# Interface mutations in a nanobody designed against a Nitrospira Lon protein

The starting design is a 121-residue nanobody modelled with all three CDR loops against its target, a Lon proteolytic domain-containing protein from Nitrospira.

Target sequence, possibly a single domain: MTKAFRYAMERTPMIHHRGTVSVRGVAYMPSSADGPSAGAAMAVGFIAVFKGDTIRRGVALTGTIEPGGRIGPVGGIPDKIRAAAREGYRTVLVPQGQLQNANWNLTPLAMELNMTVTEVATIDAAYELMTGQRP

Starting nanobody: QVQLQESGGGLVQAGGSLRLSCTYSGQTPFPYAVGWFRQAPGKERETVATIELVLGKTQYADAVKGRFTISRDNAKDTVYLEMNSLKPEDTAVYYCASKSSLDIFAGYDNWGQGTQVTVSS

Predicted starting complex, target first:
């Protein structure tokens, strides 16, 4: 049972959680680093399944699950953005502070790829952007 | 189904202030962004200000920077335009519009009927 699934269950305590949940339709980052860096995206996906909300197509999320529902930093974001562009995504949500830092500036890359790259600090904000529903 | 409703327009003297309201309730999923646009007689409609509803990012036309403030109250499904230091050239019909796509190239696809703002000398 993943950290993301447990977080989603804790976030939806009034919903009857059946014993099997498929991760179909979750907006994963198209990336080889599926460990903790996929955690926030999976949490959004599980909550959306539990609540019956639809995730918008073409939006991807990378980031870890941190205490208090925060989204934590990941590595390799420029390559993740290039991979997302190849898979047809038009929007990538990245952890707060990672649009520009000592290692990269994503703005020129996003413009080159005709993509929207936006910072998000919390799973709740990511959920709202990805579903158009309040968590 | 989805309706945008503007209010708060009217007649005001130059240097005065008005606050416009745009209610977007009943829209599901709720829009990504809301904007205020204006059209003066004989002119093309132009962007005044926009706001993203989740993250609060705003943009302003150069002509209104420092004088107009766009804001949101997500609990009331309402976006406001505070207009200060009004000038006669701000006279126009002001429209609220919403954007249903995260794609930066997508346009505003749901429009209100507009509210008249007239600034007298």
């Amino acid at each position: 049972m993943t950290k993301a699934f447990r977080y989603a269950m804790e976030r939806t305590p009034m919903i009857h959680h059946r014993g099997t949940v498929s991760v179909r339709g979750v907006a994963y980052m198209p990336s080889s680093a599926d460990g903790p860096s996929a955690g926030a995206a999976m949490a959004v996906g599980f909550i959306a399944v539990f609540k019956g909300d639809t995730i918008r197509r073409g939006v991807a999320l990378t980031g870890t699950i941190e205490p208090g529902g925060r989204i934590g930093p990941v590595g390799g974001i420029p390559d993740k953005i290039r991979a997302a562009a190849r898979e047809g995504y038009r929007t990538v949500l990245v952890p707060q502070g990672q649009l520009q830092n000592a290692n990269w500036n994503l703005t020129p890359l996003a413009m080159e790829l005709n993509m929207t790259v936006t910072e998000v600090a919390t799973i709740d904000a990511a959920y709202e952007l990805m579903t158009g529903q309040r968590p | 189904q989805v309706q945008l409703q503007e209010s708060g327009g009217g007649l005001v003297q130059a240097g005065g202030s008005l606050r416009l309201s745009c209610t977007y309730s009943g829209q599901t999923p709720f829009p990504y962004a809301v904007g205020w646009f204006r059209q003066a007689p004989g002119k093309e409609r132009e962007t005044v200000a926009t706001i993203e509803l989740v993250l609060g990012k705003t943009q302003y036309a150069d002509a209104v920077k420092g004088r107009f403030t766009i804001s949101r109250d997500n609990a009331k499904d309402t976006v406001y335009l505070e207009m200060n230091s009004l000038k006669p050239e701000d006279t126009a019909v002001y429209y609220c519009a919403s954007k249903s796509s995260l794609d930066i190239f997508a346009g505003y696809d749901n429009w209100g009927q507009g509210t008249q703002v007239t600034v007298s000398s």

Numbering runs sequentially along each chain rather than by an antibody scheme. Every structure and binding outcome here comes from computation, not from experiment.

CDR1 lies along the target's G132–R134 loop, where framework residues N74 and D77 also engage R134. CDR2 rests against the target helix bearing A125, E128 and L129, while CDR3 reaches target R56, V59, N114 and T116. Each trial mutates the nanobody and is compared with the parent sequence, the best design up to that point.

## 1. F30→G

In CDR1, F30 lies against target E128, G132, Q133 and R134 and shares a backbone hydrogen bond with G132. With glycine, predicted binding is greatly reduced, and the parent sequence stands. The variant cannot be placed reliably on the target. Removing the ring probably costs buried surface and loosens the loop.

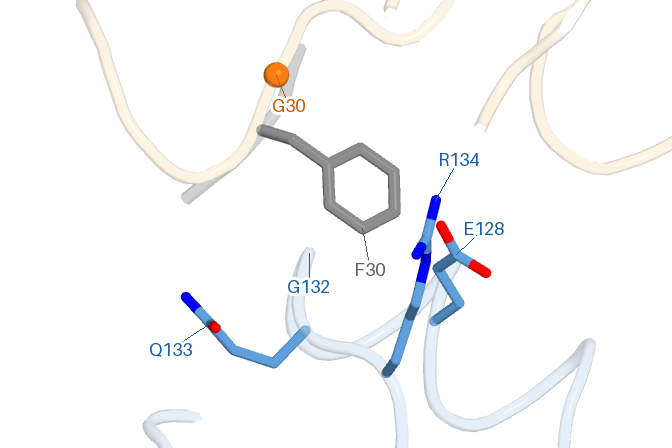
F30→G beside target E128 and G132–R134, with the old side chain gray, the new residue orange and target residues blue. Here and below, any dashes link polar atoms that lie close in one sampled model; the text counts only contacts that most of the models share.

## 2. Y32→F/F105→Y

Y32 in CDR1 touches target L129, and F105 in CDR3 touches target N114. The modelled interface improves, and both mutations enter the parent sequence. Each new ring keeps the same partner, so contacts do not explain the gain. A hydroxyl may suit the polar surroundings of N114, but this trial cannot separate the two mutations.

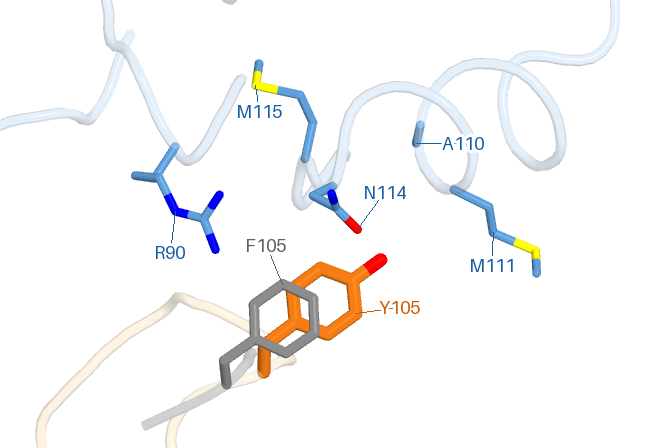
F105→Y among target R90, M111, N114 and M115.

## 3. F32→W/S100→A

F32 rests on target L129, while S100 in CDR3 hydrogen-bonds through its backbone to target R56. The pair is predicted to diminish binding sharply and is dropped. No dependable binding arrangement emerges. Alanine could still make a backbone bond, making crowding by tryptophan plausible, although either mutation may be responsible.

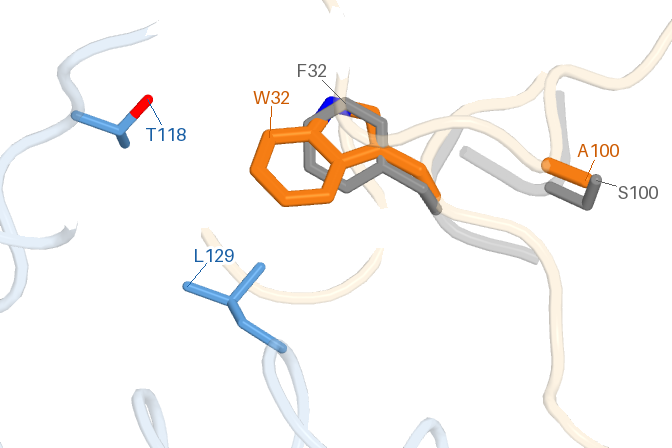
F32→W/S100→A with target T118 and L129.

## 4. S100→Q/Y105→L

The S100 backbone bonds to target R56, and Y105 meets target N114. Predicted binding is essentially unchanged, so the parent sequence is retained. Q100 keeps the backbone bond and adds a hydrogen bond to R56, which the binder's F30 backbone now also engages. L105 only grazes target R90 and N114, and binder I104 loses its packing against target T116. These gains and losses may cancel.

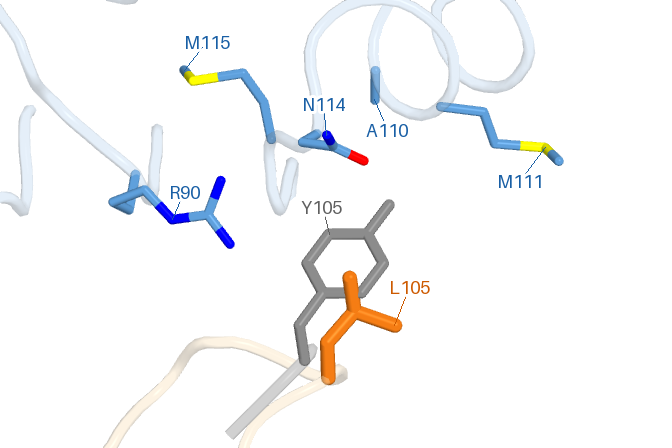
Y105→L near target R90, M111 and N114.

## 5. P29→R/F30→Y

P29 in CDR1 touches target G132, while F30 spans target E128 and G132–R134. Predicted binding is improved, and both mutations are carried forward. R29 hydrogen-bonds to the backbone of target T54 and T131 and lies against G132 and the similarly charged R56. Y30 keeps the backbone bond to G132, but its packing narrows to R134. Binder T28 gains a backbone bond to target Q133. Arginine's reach to exposed backbone may outweigh the repulsion, though neither mutation is tested alone.

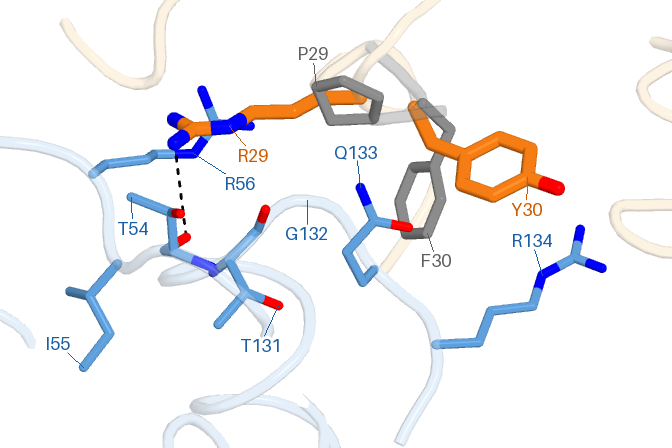
P29→R/F30→Y with target T54–R56 and T131–R134.

## 6. E52→Q/I104→P

E52 in CDR2 has no consistent target partner, whereas I104 in CDR3 rests on target T116 and bonds to it through its backbone. The modelled interface deteriorates, and neither mutation is kept. Q52 remains unengaged, and P104 touches T116 without the hydrogen bond. Binder L102 loses target T91 and L129, and Y105 loses target N114. Proline, rigid and lacking an amide hydrogen, may distort CDR3, although Q52 could contribute.

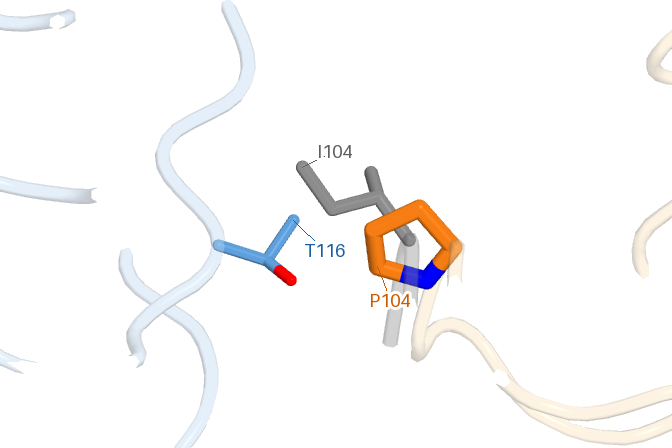
I104→P beside target T116.

## 7. L102→W/D103→E

In CDR3, L102 nestles among target R56, V59, T91 and L129, while D103 only brushes target T91 and T116. Predicted binding is severely reduced, leaving the parent sequence in place. The variant's position is too uncertain to assign contacts. Tryptophan may overfill the space that leucine occupies, but an effect of the longer E103 cannot be excluded.

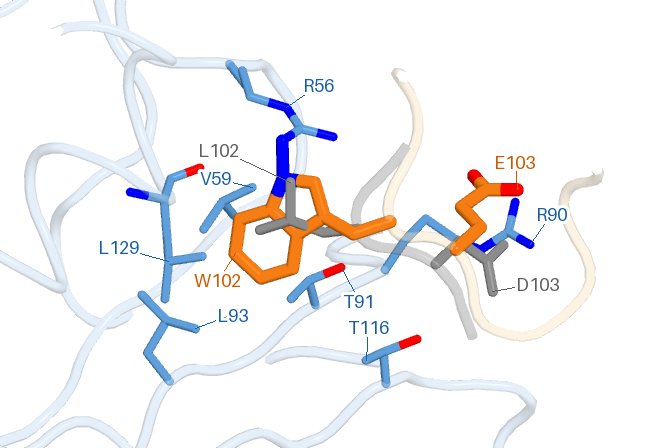
L102→W/D103→E amid target R56, V59, R90, T91 and L129.

## 8. I104→R

I104 provides both packing and a backbone hydrogen bond at target T116. Arginine is predicted to diminish binding greatly and is not adopted. The hydrogen bond survives, but the packing disappears. A branched hydrocarbon probably covers this threonine, which sits in a strand, better than a flexible, charged side chain does.

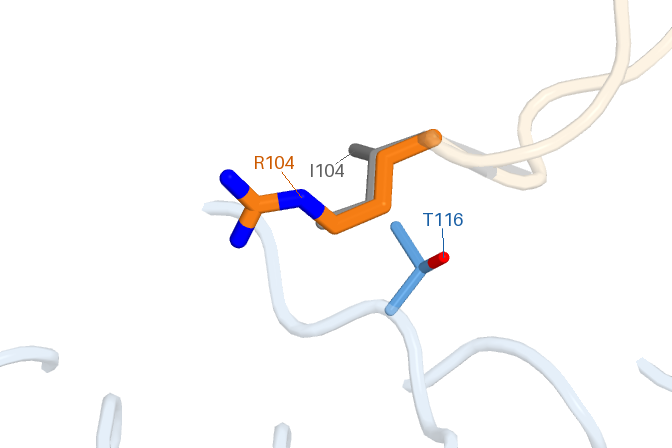
I104→R next to target T116.

## 9. Y30→T/L102→H

Y30 lies against target R134 and bonds to the G132 backbone, while L102 contacts target R56, V59, T91 and L129. The modelled interface deteriorates sharply, and the pair is discarded. No credible docked arrangement results. Threonine offers less surface than an aromatic ring, and histidine brings polarity to a partly hydrophobic site, so either could account for the loss.

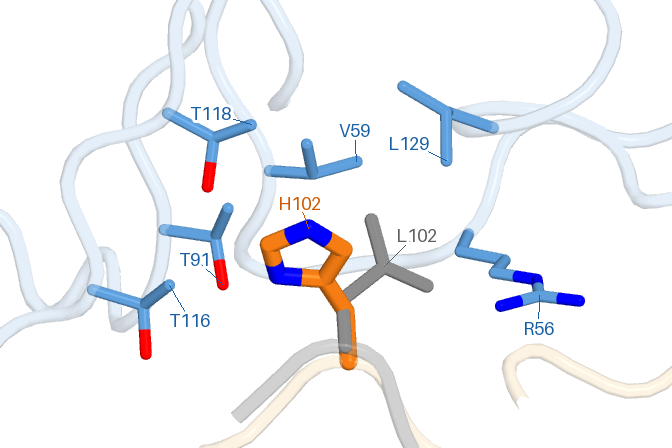
L102→H among target R56, V59, T91 and L129.

## 10. L102→F

L102, which packs between target R56, V59, T91 and L129, is here mutated alone. Predicted binding is greatly reduced, so leucine stays. The phenylalanine variant has no well-defined position on the target. Hydrophobicity alone therefore seems insufficient, perhaps because a broad, flat ring cannot fit where branched leucine does.

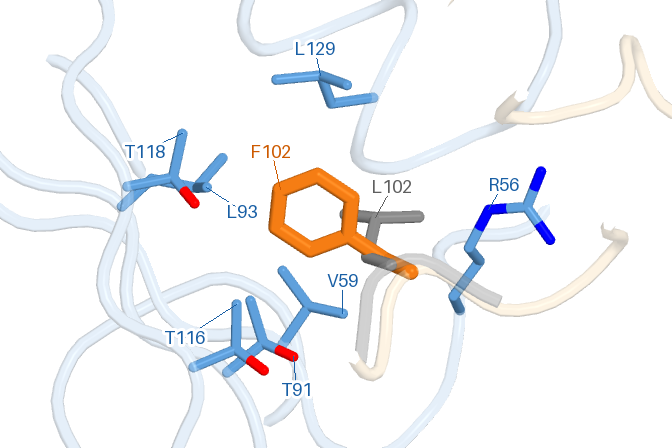
L102→F with target R56, V59, T91, L93 and L129.

## 11. L102→E

The target neighbours of L102 include positively charged R56 as well as V59, T91 and L129. Glutamate is predicted to diminish binding severely, and the parent sequence is kept. New contacts cannot be assigned with confidence. Burying a carboxylate beside valine and leucine probably costs more than any pairing with R56 could return.

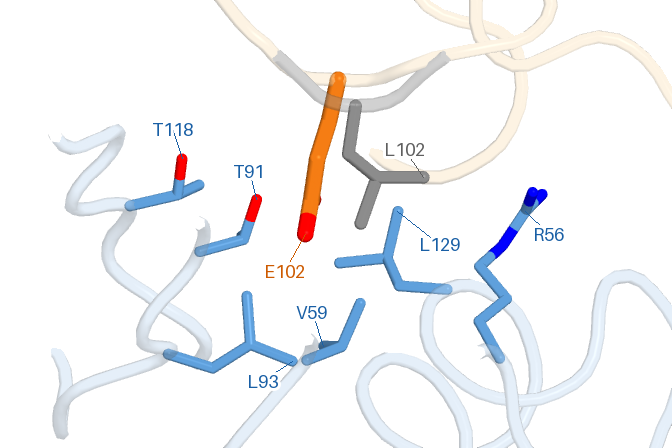
L102→E, overlaid on the parent's pose, with target R56, V59, T91 and L129.

## 12. Y105→F

Y105 leans on target N114, and this mutation restores the starting residue. Predicted binding is reduced, so tyrosine remains. F105 still meets N114 and also touches target M111, so lost packing does not explain the result. The hydroxyl may suit this polar edge, and the reversion suggests that F105→Y contributes to the gain in trial 2.

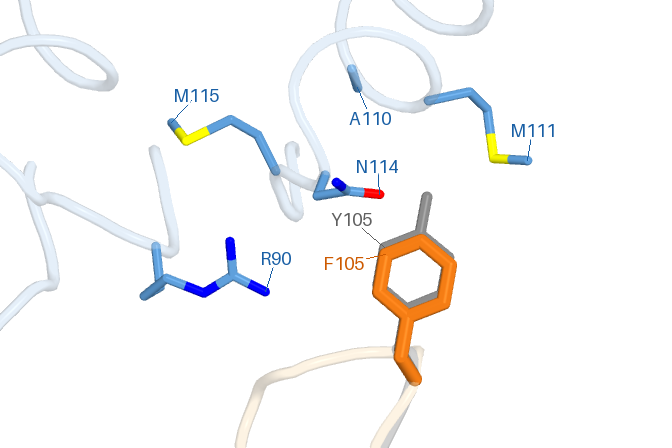
Y105→F beside target R90, M111 and N114.

## 13. F32→D

The ring of F32 covers target L129. With aspartate, the modelled interface deteriorates drastically, and the mutation is set aside. The nanobody finds no reliable orientation. A short, charged side chain probably leaves the leucine poorly covered and is itself costly to remove from water.

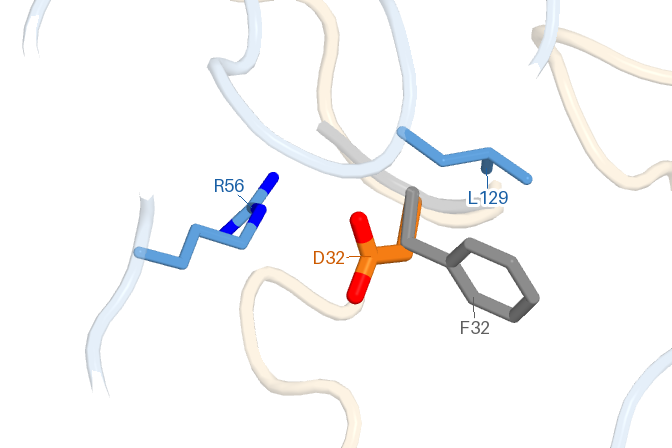
F32→D, superimposed on the parent's pose, with target R56 and L129.

## 14. Y30→R/S100→K

Y30 engages target G132 and R134, and the S100 backbone bonds to target R56. Together the mutations are predicted to diminish binding greatly, and neither is retained. The modelled complex is too uncertain to interpret. Both place positive charge near target arginines, so repulsion is plausible, as is a penalty for losing the ring at position 30.

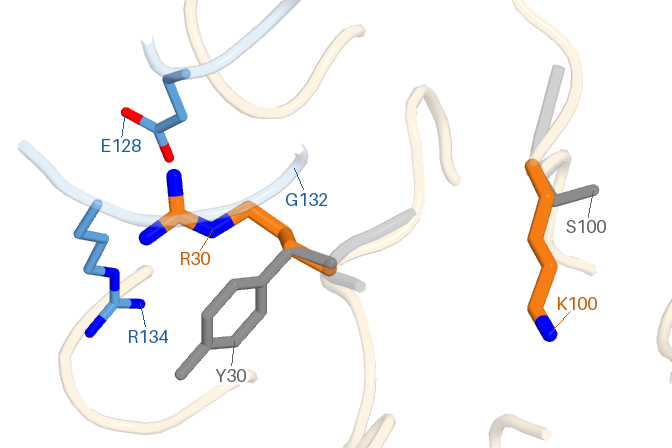
Y30→R/S100→K, laid onto the parent's pose, with target E128, G132 and R134.

## 15. L55→I/Y105→F

L55 in CDR2 touches target L129, and Y105 touches target N114. Predicted binding is reduced, and the parent sequence stands. Both new residues keep those partners, so the contacts offer no explanation. Y105→F alone is unfavourable in trial 12 and may suffice here, leaving the effect of isoleucine unresolved.

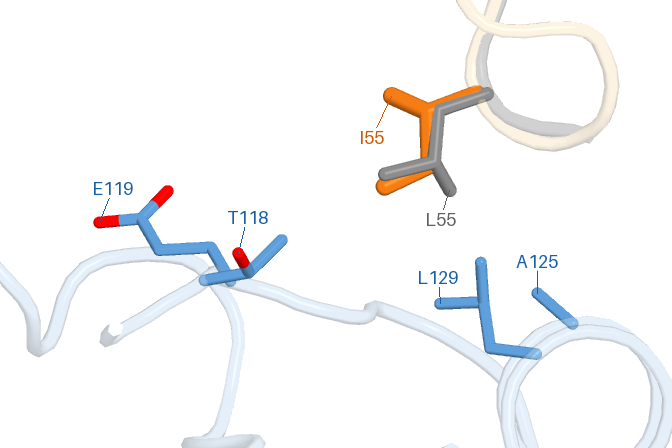
L55→I near target T118, E119, A125 and L129.

## 16. F32→Y

F32 sits against target L129, and this mutation returns it to the starting tyrosine. The change is predicted to boost binding and is kept. Y32 makes the same contact, leaving the reason unclear, though its hydroxyl may suit a partly exposed position. In hindsight, Y32→F probably survives trial 2 only because F105→Y accompanies it.

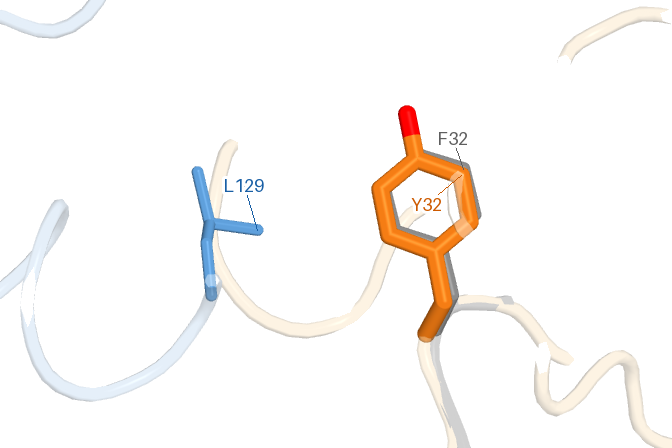
F32→Y against target L129.

## Resulting design and target preferences

The best design comes from trial 16 and differs from the start by P29→R/F30→Y/F105→Y. Its predicted binding is greatly improved over the starting design, and its interface is modelled with moderate confidence.

Final nanobody: QVQLQESGGGLVQAGGSLRLSCTYSGQTRYPYAVGWFRQAPGKERETVATIELVLGKTQYADAVKGRFTISRDNAKDTVYLEMNSLKPEDTAVYYCASKSSLDIYAGYDNWGQGTQVTVSS

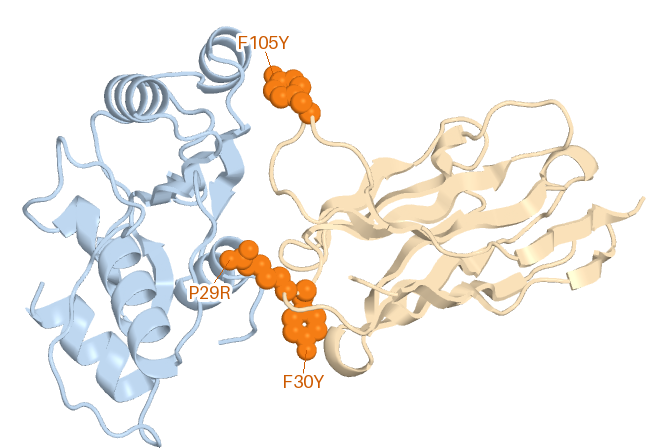
The whole final complex, with the target pale blue, the nanobody pale orange and side chains that differ from the start as orange spheres.

The predictions favour a hydrophobic centre around target L129, formed by binder Y32, V54, L55 and L102. Leucine appears especially important at 102, where every variant carrying an aromatic or charged replacement fares far worse. At 32, tyrosine is preferred to phenylalanine, and aspartate is strongly disfavoured.

Along the target's T131–R134 stretch, the models favour binder R29 and Y30 together, pairing a long hydrogen-bond donor with an aromatic ring. Binder T28, N74 and D77 add polar contacts there, although they, like V54, are never varied. In CDR3, the predictions favour hydrophobic isoleucine at 104 against target T116 and tyrosine at 105 beside target N114. Binder S100 keeps its backbone bond to target R56, and D103 forms a salt bridge with target R90 in the final model.

The predictions argue against removing the ring at 30, enlarging 102, or placing an acid at 32 or 102 or arginine at 104. Paired mutations suggest, less firmly, avoiding tryptophan at 32, proline at 104 and positive charge at 30 and 100.